# Nanobody variants against zebrafish twinfilin-2

The target is an ADF-H domain of twinfilin-2 from Danio rerio.

Target sequence: LVLVVTEELREFLARARNGTGRLIQVLIRDEQLVLGAYREPRHSWDKDYDPVLLPLLDPLEPCYILYRLDSKNAQGYEWLFISWSPDQSPVRQKMLYAATRATVKKEFGGGHVKDEMFGTVEEDICLQGYLRHIT

Starting nanobody, numbered sequentially along the chain: EVQLVESGGGLVQAGGSLRLSCAASGFTVSDRNMYWYRQAPGKQRVVVASIRKNGRTSYSNSVKGRFTISRDNAKNTVYLQMNSLKPEDTAVYYCARRDGDEYEVTWHWGQGTQVTVSS

Computed backbone of the complex, before any changes:
């Protein structure tokens, strides 16, 4: 099952991947991909990480996060693509997010994504979790 | 100072109902995402229900259809209506607020209220 990406979301992602925002949250609502939160940077990528990301994580609701690092590659800024899938969330929602992950990455542009993370608890995807992931 | 005080726990037979209350002070409950967690004997504390600032609710699979989270902004109180109770629902139930503030991720917990479901 591949959910339809709205033109509004597609256009937003196209602008945002080349912009200077810190975090884009993407959600599934009524079986459609929609924009959730959007956050501007305040400090460096590492200082922003936990204060910007963790408040958006709900223990009962999955989401996708695109998180901008300060580093660049040939495509521009590098981003982390994070899948949040807490264990206690409804099974149908977990299945929809698992099945739709590739679509979100494709629509954002895989060349902008440096790394992907998956978590069921905050410790999996917090800053410390990311640092463990890349070692 | 943020305080969360749970009440309404007790002993109830299987199939029965119970309503838990969480009286909040130091903040307005409608300004935050609010949660109920439970901790069964020998187990880790797990979330069972949430009510977001905008009123949207979510439930764990184990309680969906049986439990209802709600709030009364005039009383600054969050409720958990528990119906069709099962012995597996026996636990200490905690009301919780998670800070969504830009500088800190912390949880504020109540003291908990014991719910015991007899078979």
């Amino acid at each position: 099952l591949v959910l339809v990406v709205t033109e509004e979301l597609r256009e937003f992602l196209a602008r945002a991947r080349n912009g200077t925002g810190r975090l884009i949250q993407v959600l599934i609502r009524d079986e459609q991909l929609v924009l959730g939160a959007y956050r501007e940077p305040r400090h460096s990528w590492d200082k922003d990480y936990d204060p910007v990301l963790l408040p958006l994580l709900d223990p009962l609701e999955p989401c996708y996060i695109l998180y901008r690092l300060d580093s660049k590659n040939a495509q521009g800024y590098e981003w982390l693509f994070i899948s949040w899938s807490p264990d206690q969330s409804p099974v149908r929602q977990k299945m929809l997010y698992a099945a739709t992950r590739a679509t979100v990455k494709k629509e954002f542009g895989g060349g902008h994504v440096k790394d992907e993370m998956f978590g069921t608890v905050e410790e999996d995807i917090c800053l410390q979790g990311y640092l463990r992931h890349i070692t | 100072e943020v305080q969360l005080v749970e009440s309404g726990g007790g002993l109830v037979q299987a199939g029965g109902s119970l309503r838990l209350s969480c009286a909040a002070s130091g903040f307005t409950v409608s300004d935050r995402n609010m949660y109920w967690y439970r901790q069964a004997p020998g187990k880790q504390r797990v979330v069972v229900a949430s009510i977001r600032k905008n009123g949207r609710t979510s439930y764990s699979n184990s309680v969906k259809g049986r439990f209802t989270i709600s709030r009364d902004n005039a009383k600054n109180t969050v409720y958990l209506q528990m119906n069709s109770l099962k012995p597996e629902d026996t636990a200490v139930y905690y009301c919780a607020r998670r800070d969504g503030d830009e500088y800190e991720v912390t949880w504020h917990w109540g003291q908990g209220t014991q719910v015991t479901v007899s078979s």

None of these binders has been made or assayed, so all structures and outcomes are computed predictions.

1. S58R/Y59L/R98L may render the binder far less potent at binding the target than the starting design, which is the first baseline. In that design, CDR3 Arg98 forms a salt bridge with target Glu122 and hydrogen bonds to the target backbone at Leu54 and Leu57. In CDR2, Ser58 hydrogen bonds to target Glu61, while Tyr59 only grazes the surface. The candidate has no reliable binding mode to inspect. Leucine cannot make the polar contacts of Arg98, a plausible cause, although the mutations are not separated. The baseline stays.

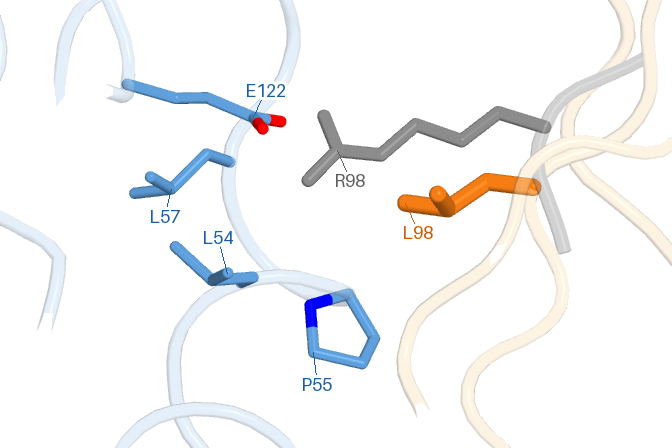
R98L, with the old side chain in gray, the new one in orange, and target Leu54, Pro55, Leu57 and Glu122 in blue. The close-ups each come from a single predicted structure, whose polar contacts are dashed; the description keeps to bonds found in a majority of the models.

2. In this prediction, S58K/G100F/Y103M renders the binder less sticky toward the target. In CDR3, Phe100 gains packing against target Pro55, and Met103 against target Arg42 and Pro51. However, binder Lys58 loses the serine's hydrogen bond to target Glu61 and brings positive charge near target Arg29, while binder Arg56 loses its salt bridge to Glu61. The polar losses may outweigh the added packing. The candidate is dropped.

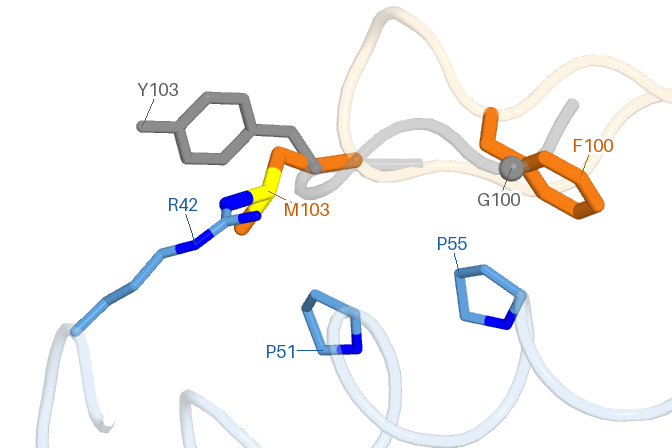
Y103M and G100F beside target Arg42, Pro51 and Pro55.

3. One would expect the Y35F/R56K/V105L variant to bind more weakly than the baseline. Without the tyrosine hydroxyl, CDR1 Phe35 loses the hydrogen bond to target Asp58 and rests only on target Pro59. Binder Lys56 still pairs with target Glu61 and remains near the like charge of target Arg29. Binder Leu105 covers target Leu54 and Pro55, as valine does. Lost hydrogen bonds, including those from binder Ser58 to target Glu61 and binder Arg98 to target Leu57, may explain the decline. The baseline is unchanged.

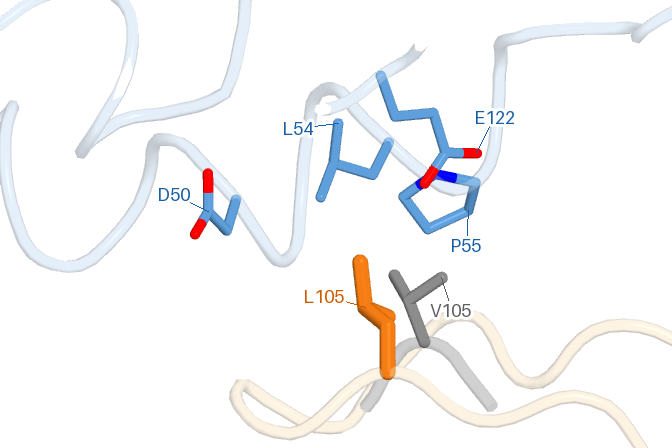
V105L with target Asp50, Leu54, Pro55 and Glu122.

4. Per the model, R52K/R56Y/S58N probably boosts affinity for the target by a large margin. Within CDR2, Tyr56 gives up the arginine's salt bridge to target Glu61 but lies against target Arg29, replacing a like-charge encounter. Binder Asn58 hydrogen bonds to target Asp58 as well as Glu61, and binder Ser50 also gains a bond to Asp58. Binder Lys52 keeps the salt bridge to Asp58 but loses that to Glu61. Neutral hydrogen bond donors may suit this patch because they engage its acids without repelling Arg29. All three mutations enter the baseline.

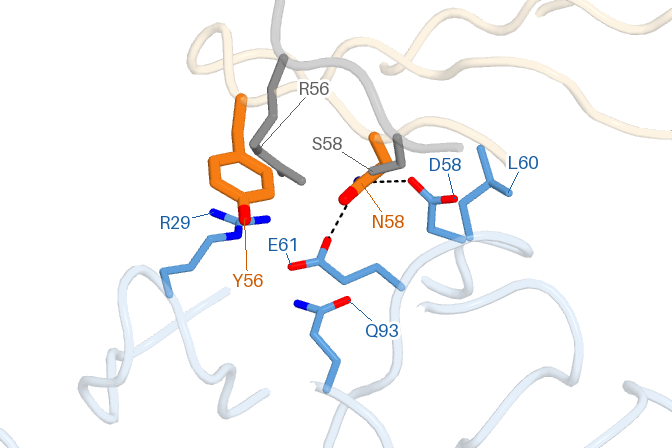
S58N and R56Y among target Arg29, Asp58, Leu60, Glu61 and Gln93.

5. For R32Y/N54D/E102P, the model expects binding to rise slightly. Binder Asn54 hardly reaches target Arg29, whereas Asp54 forms a salt bridge with it. CDR3 Pro102 settles against target Arg42, and CDR1 position 32 makes no lasting contact before or after. Target Glu61 gains a salt bridge with binder Lys52 but loses its hydrogen bond from binder Asn58. Pairing Arg29 with an acid is a reasonable, though not isolated, source of the gain. This candidate becomes the baseline.

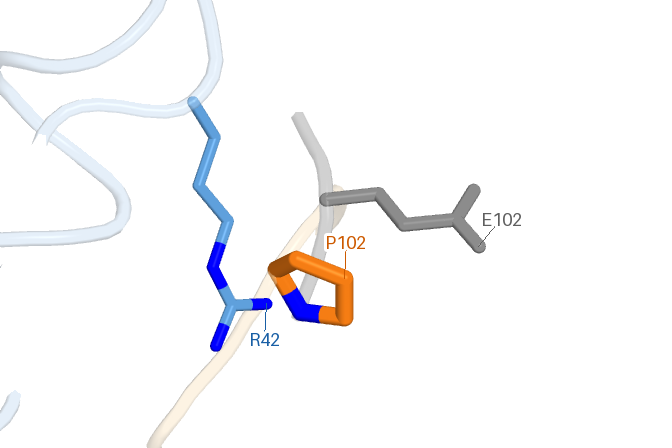
E102P next to target Arg42.

6. G100L/D101S/E104R may leave the binder about as potent as the baseline in predicted binding. CDR3 Leu100 reaches target Leu56 and makes a backbone hydrogen bond to target Arg39, where glycine only skims the surface. Binder position 101 remains marginal, and position 104 stays out of contact. Target Asp58 gains a hydrogen bond from binder Tyr35 but loses those from binder Ser50 and Asn58, so the changes may cancel. The mutations are not kept.

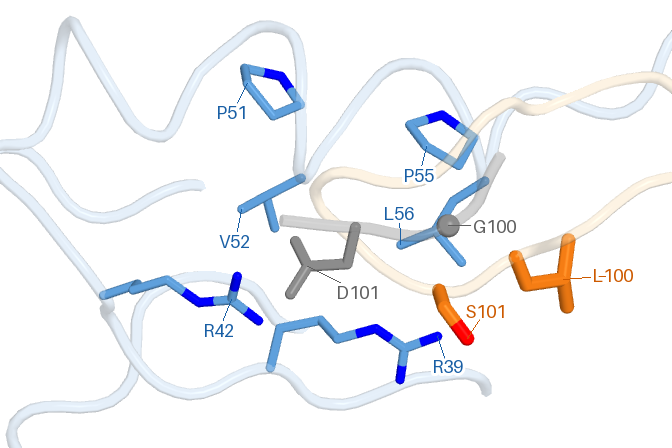
G100L and D101S with target Arg39, Arg42, Pro51, Val52, Pro55 and Leu56.

7. As modelled, K53S/G100L/D101S renders the binder no more or less sticky toward the target. CDR2 Ser53 removes a positive charge near target Arg39 without making a contact of its own. Binder Leu100 has no steady partner this time, and Ser101 only brushes target Pro55. Target Asp58 again exchanges hydrogen bonds from binder Ser50 and Asn58 for one from Tyr35, which may offset any relief of repulsion. The baseline stays.

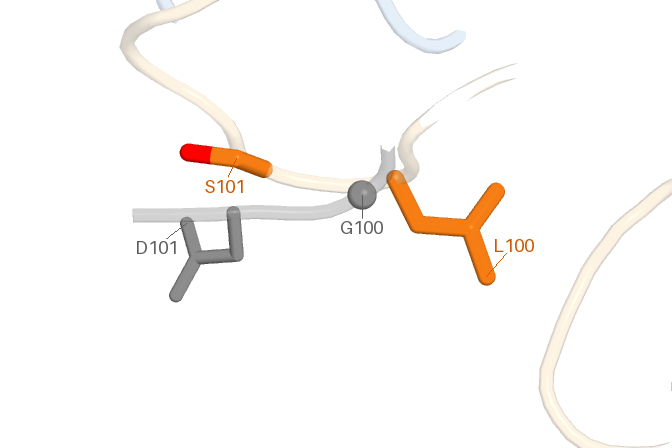
D101S and G100L, with the old binder laid onto the new pose and no target residue close enough to draw.

8. One would expect the K53S/D101S/E104R variant to bind more tightly than the baseline. Binder Ser53 again removes the charge near target Arg39, while Ser101 barely meets target Pro51 and Arg104 has no stable contact. Here the hydrogen bonds to target Asp58 survive, and binder Asn58 regains its bond to target Glu61. Each mutation also appears in candidate 6 or 7 alongside G100L, so the gain may depend on this combination or on keeping Gly100. The direct contacts do not settle which. All three are carried forward.

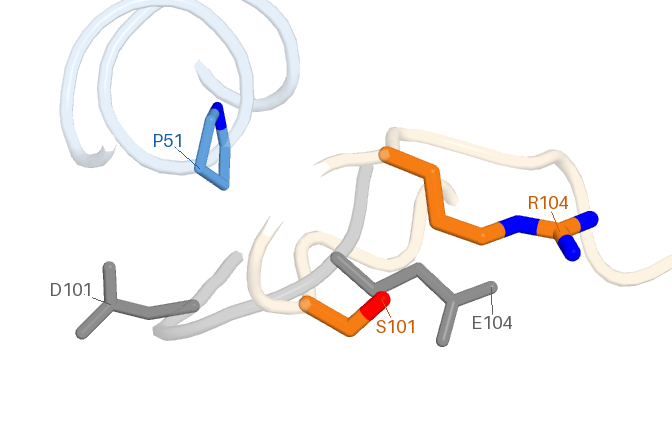
D101S and E104R with target Pro51, the old binder laid onto the new pose.

9. Per the model, S101T probably does not alter affinity for the target. Either side chain at this CDR3 position only grazes target Pro51, so the added methyl group appears to have little to engage. The baseline keeps Ser101.

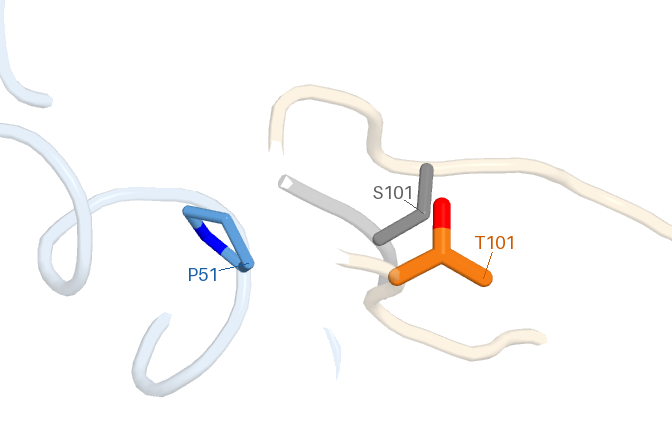
S101T near target Pro51.

10. For Y56N/N58R/V105Y, the model expects binding to fall sharply. Binder Asn56 loses the tyrosine's packing against target Arg29 and Glu61. Binder Arg58 forms a salt bridge with Glu61, but gives up the hydrogen bond to target Asp58 and puts positive charge beside Arg29. In CDR3, Tyr105 contacts target Pro55 in place of Asp50 while keeping Pro51 and Leu54, and the binder shifts on the target. Disruption of CDR2 is a likely cause, though the bulkier Tyr105 may contribute. The candidate is dropped.

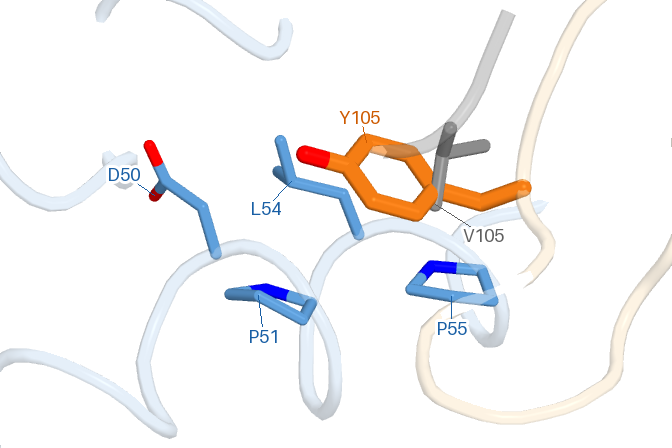
V105Y with target Asp50, Pro51, Leu54 and Pro55, the old binder laid onto the new pose.

11. Y56N/G100L/S101D may render the binder far less potent than the baseline in predicted binding. Binder Asn56 now hydrogen bonds to target Arg29 but lacks the tyrosine's contact with target Glu61. Binder Leu100 and Asp101 make no lasting contacts. Binder Asn58 loses its hydrogen bonds to target Asp58 and Glu61, and binder Ser50 loses its bond to Asp58. Together with candidate 10, this suggests that a small amide replaces the ring at position 56 poorly, although neither isolates Y56N. The baseline stays.

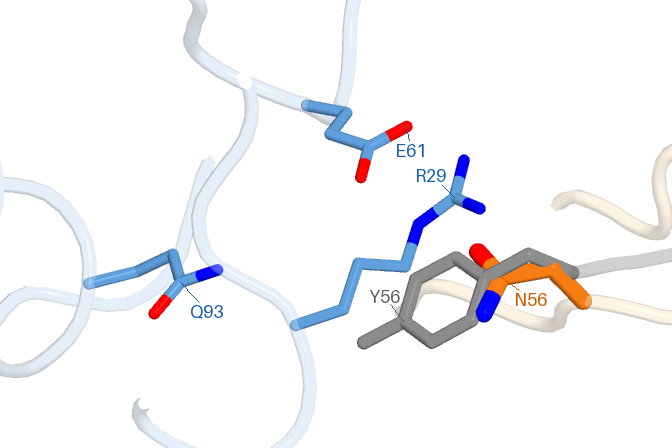
Y56N with target Arg29, Glu61 and Gln93.

12. In this prediction, K52R/G100L/Y103I renders the binder much less sticky toward the target. Like the lysine, binder Arg52 pairs with target Asp58 and Glu61 close to Arg29, and neither CDR3 mutation makes a steady contact. The binder moves, however: its Tyr56 leaves target Glu61, and its Ser50 and Asn58 lose their bonds to target Asp58. The larger arginine may crowd this site, but similar losses are tolerated in candidate 7, so the contacts do not fully explain the drop. Nothing is carried forward.

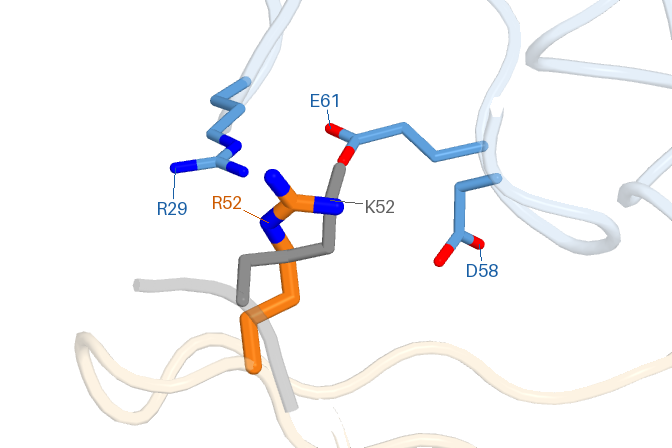
K52R with target Arg29, Asp58 and Glu61.

13. One would expect the Y56R/N58E/R98I variant to bind far more weakly than the baseline. No dependable complex emerges, so any explanation rests on the old contacts. Binder Arg56 would return positive charge to the vicinity of target Arg29, and binder Glu58 would face target Asp58 and Glu61. Binder Ile98 cannot keep the salt bridge to target Glu122. As in candidate 1, replacing Arg98 coincides with the loss of a defined binding mode, but both candidates also alter binder position 58. The baseline is retained.

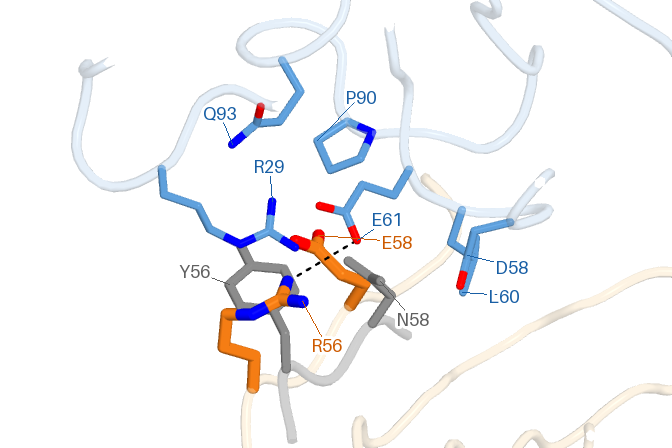
Y56R and N58E with target Arg29, Asp58, Leu60, Glu61, Pro90 and Gln93.

14. Per the model, K52H probably boosts affinity for the target slightly. Binder Lys52 forms salt bridges with target Asp58 and Glu61 at the cost of lying near target Arg29. His52 instead hydrogen bonds to both Arg29 and Asp58 and still rests against Asp58. A largely neutral ring that can both donate and accept hydrogen bonds seems to suit these mixed charges. The mutation, here tested alone, is kept.

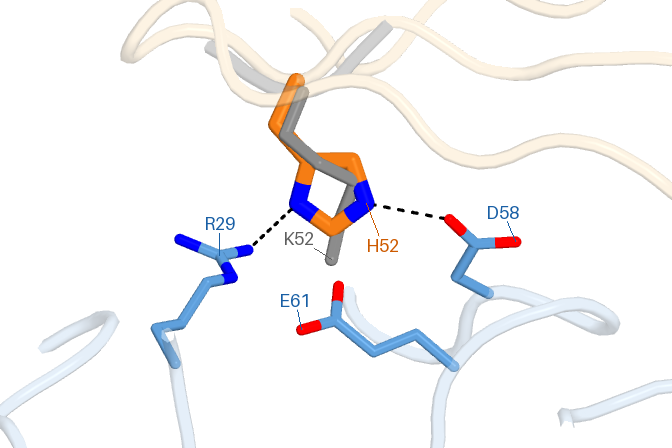
K52H with target Arg29, Asp58 and Glu61.

Candidate 14 is the best design overall and is predicted to bind far better than the start. It carries R32Y/R52H/K53S/N54D/R56Y/S58N/D101S/E102P/E104R.

Final sequence: EVQLVESGGGLVQAGGSLRLSCAASGFTVSDYNMYWYRQAPGKQRVVVASIHSDGYTNYSNSVKGRFTISRDNAKNTVYLQMNSLKPEDTAVYYCARRDGSPYRVTWHWGQGTQVTVSS

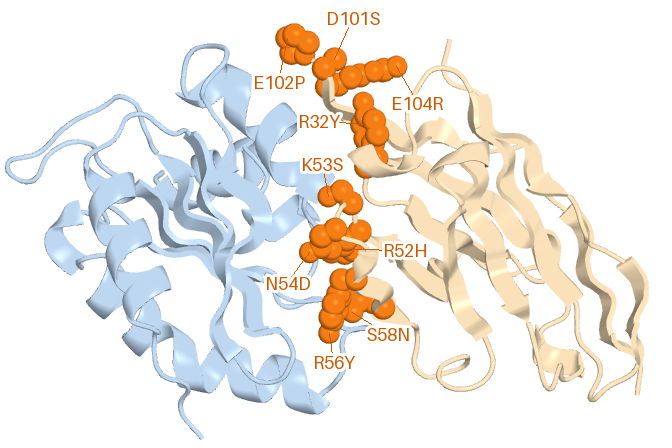
The whole final complex, with the target in pale blue, the binder in pale orange, and side chains that differ from the start as orange spheres.

The predictions favor a CDR2 that engages target Asp58 and Glu61 while accommodating the neighboring Arg29. On the binder, this means neutral hydrogen bonding side chains at Ser50, His52 and Asn58, with an acid at 54 and an aromatic ring at 56 facing Arg29. Of these, only the small gain from His52 is isolated.

They also favor keeping binder Arg98, which links target Glu122 with the backbone of target Leu54. Binder Tyr35, framework Val47 and Val105 supply packing around target Pro59, Leu60 and Leu54. Binder positions 32, 101 and 104 make little contact, and added bulk at 100 shows no benefit. The changes to avoid, judged mostly from combined mutations, are positive charge in CDR2 near target Arg29 or Arg39, either charge at binder position 58, loss of the ring at 56, and an aliphatic replacement for Arg98.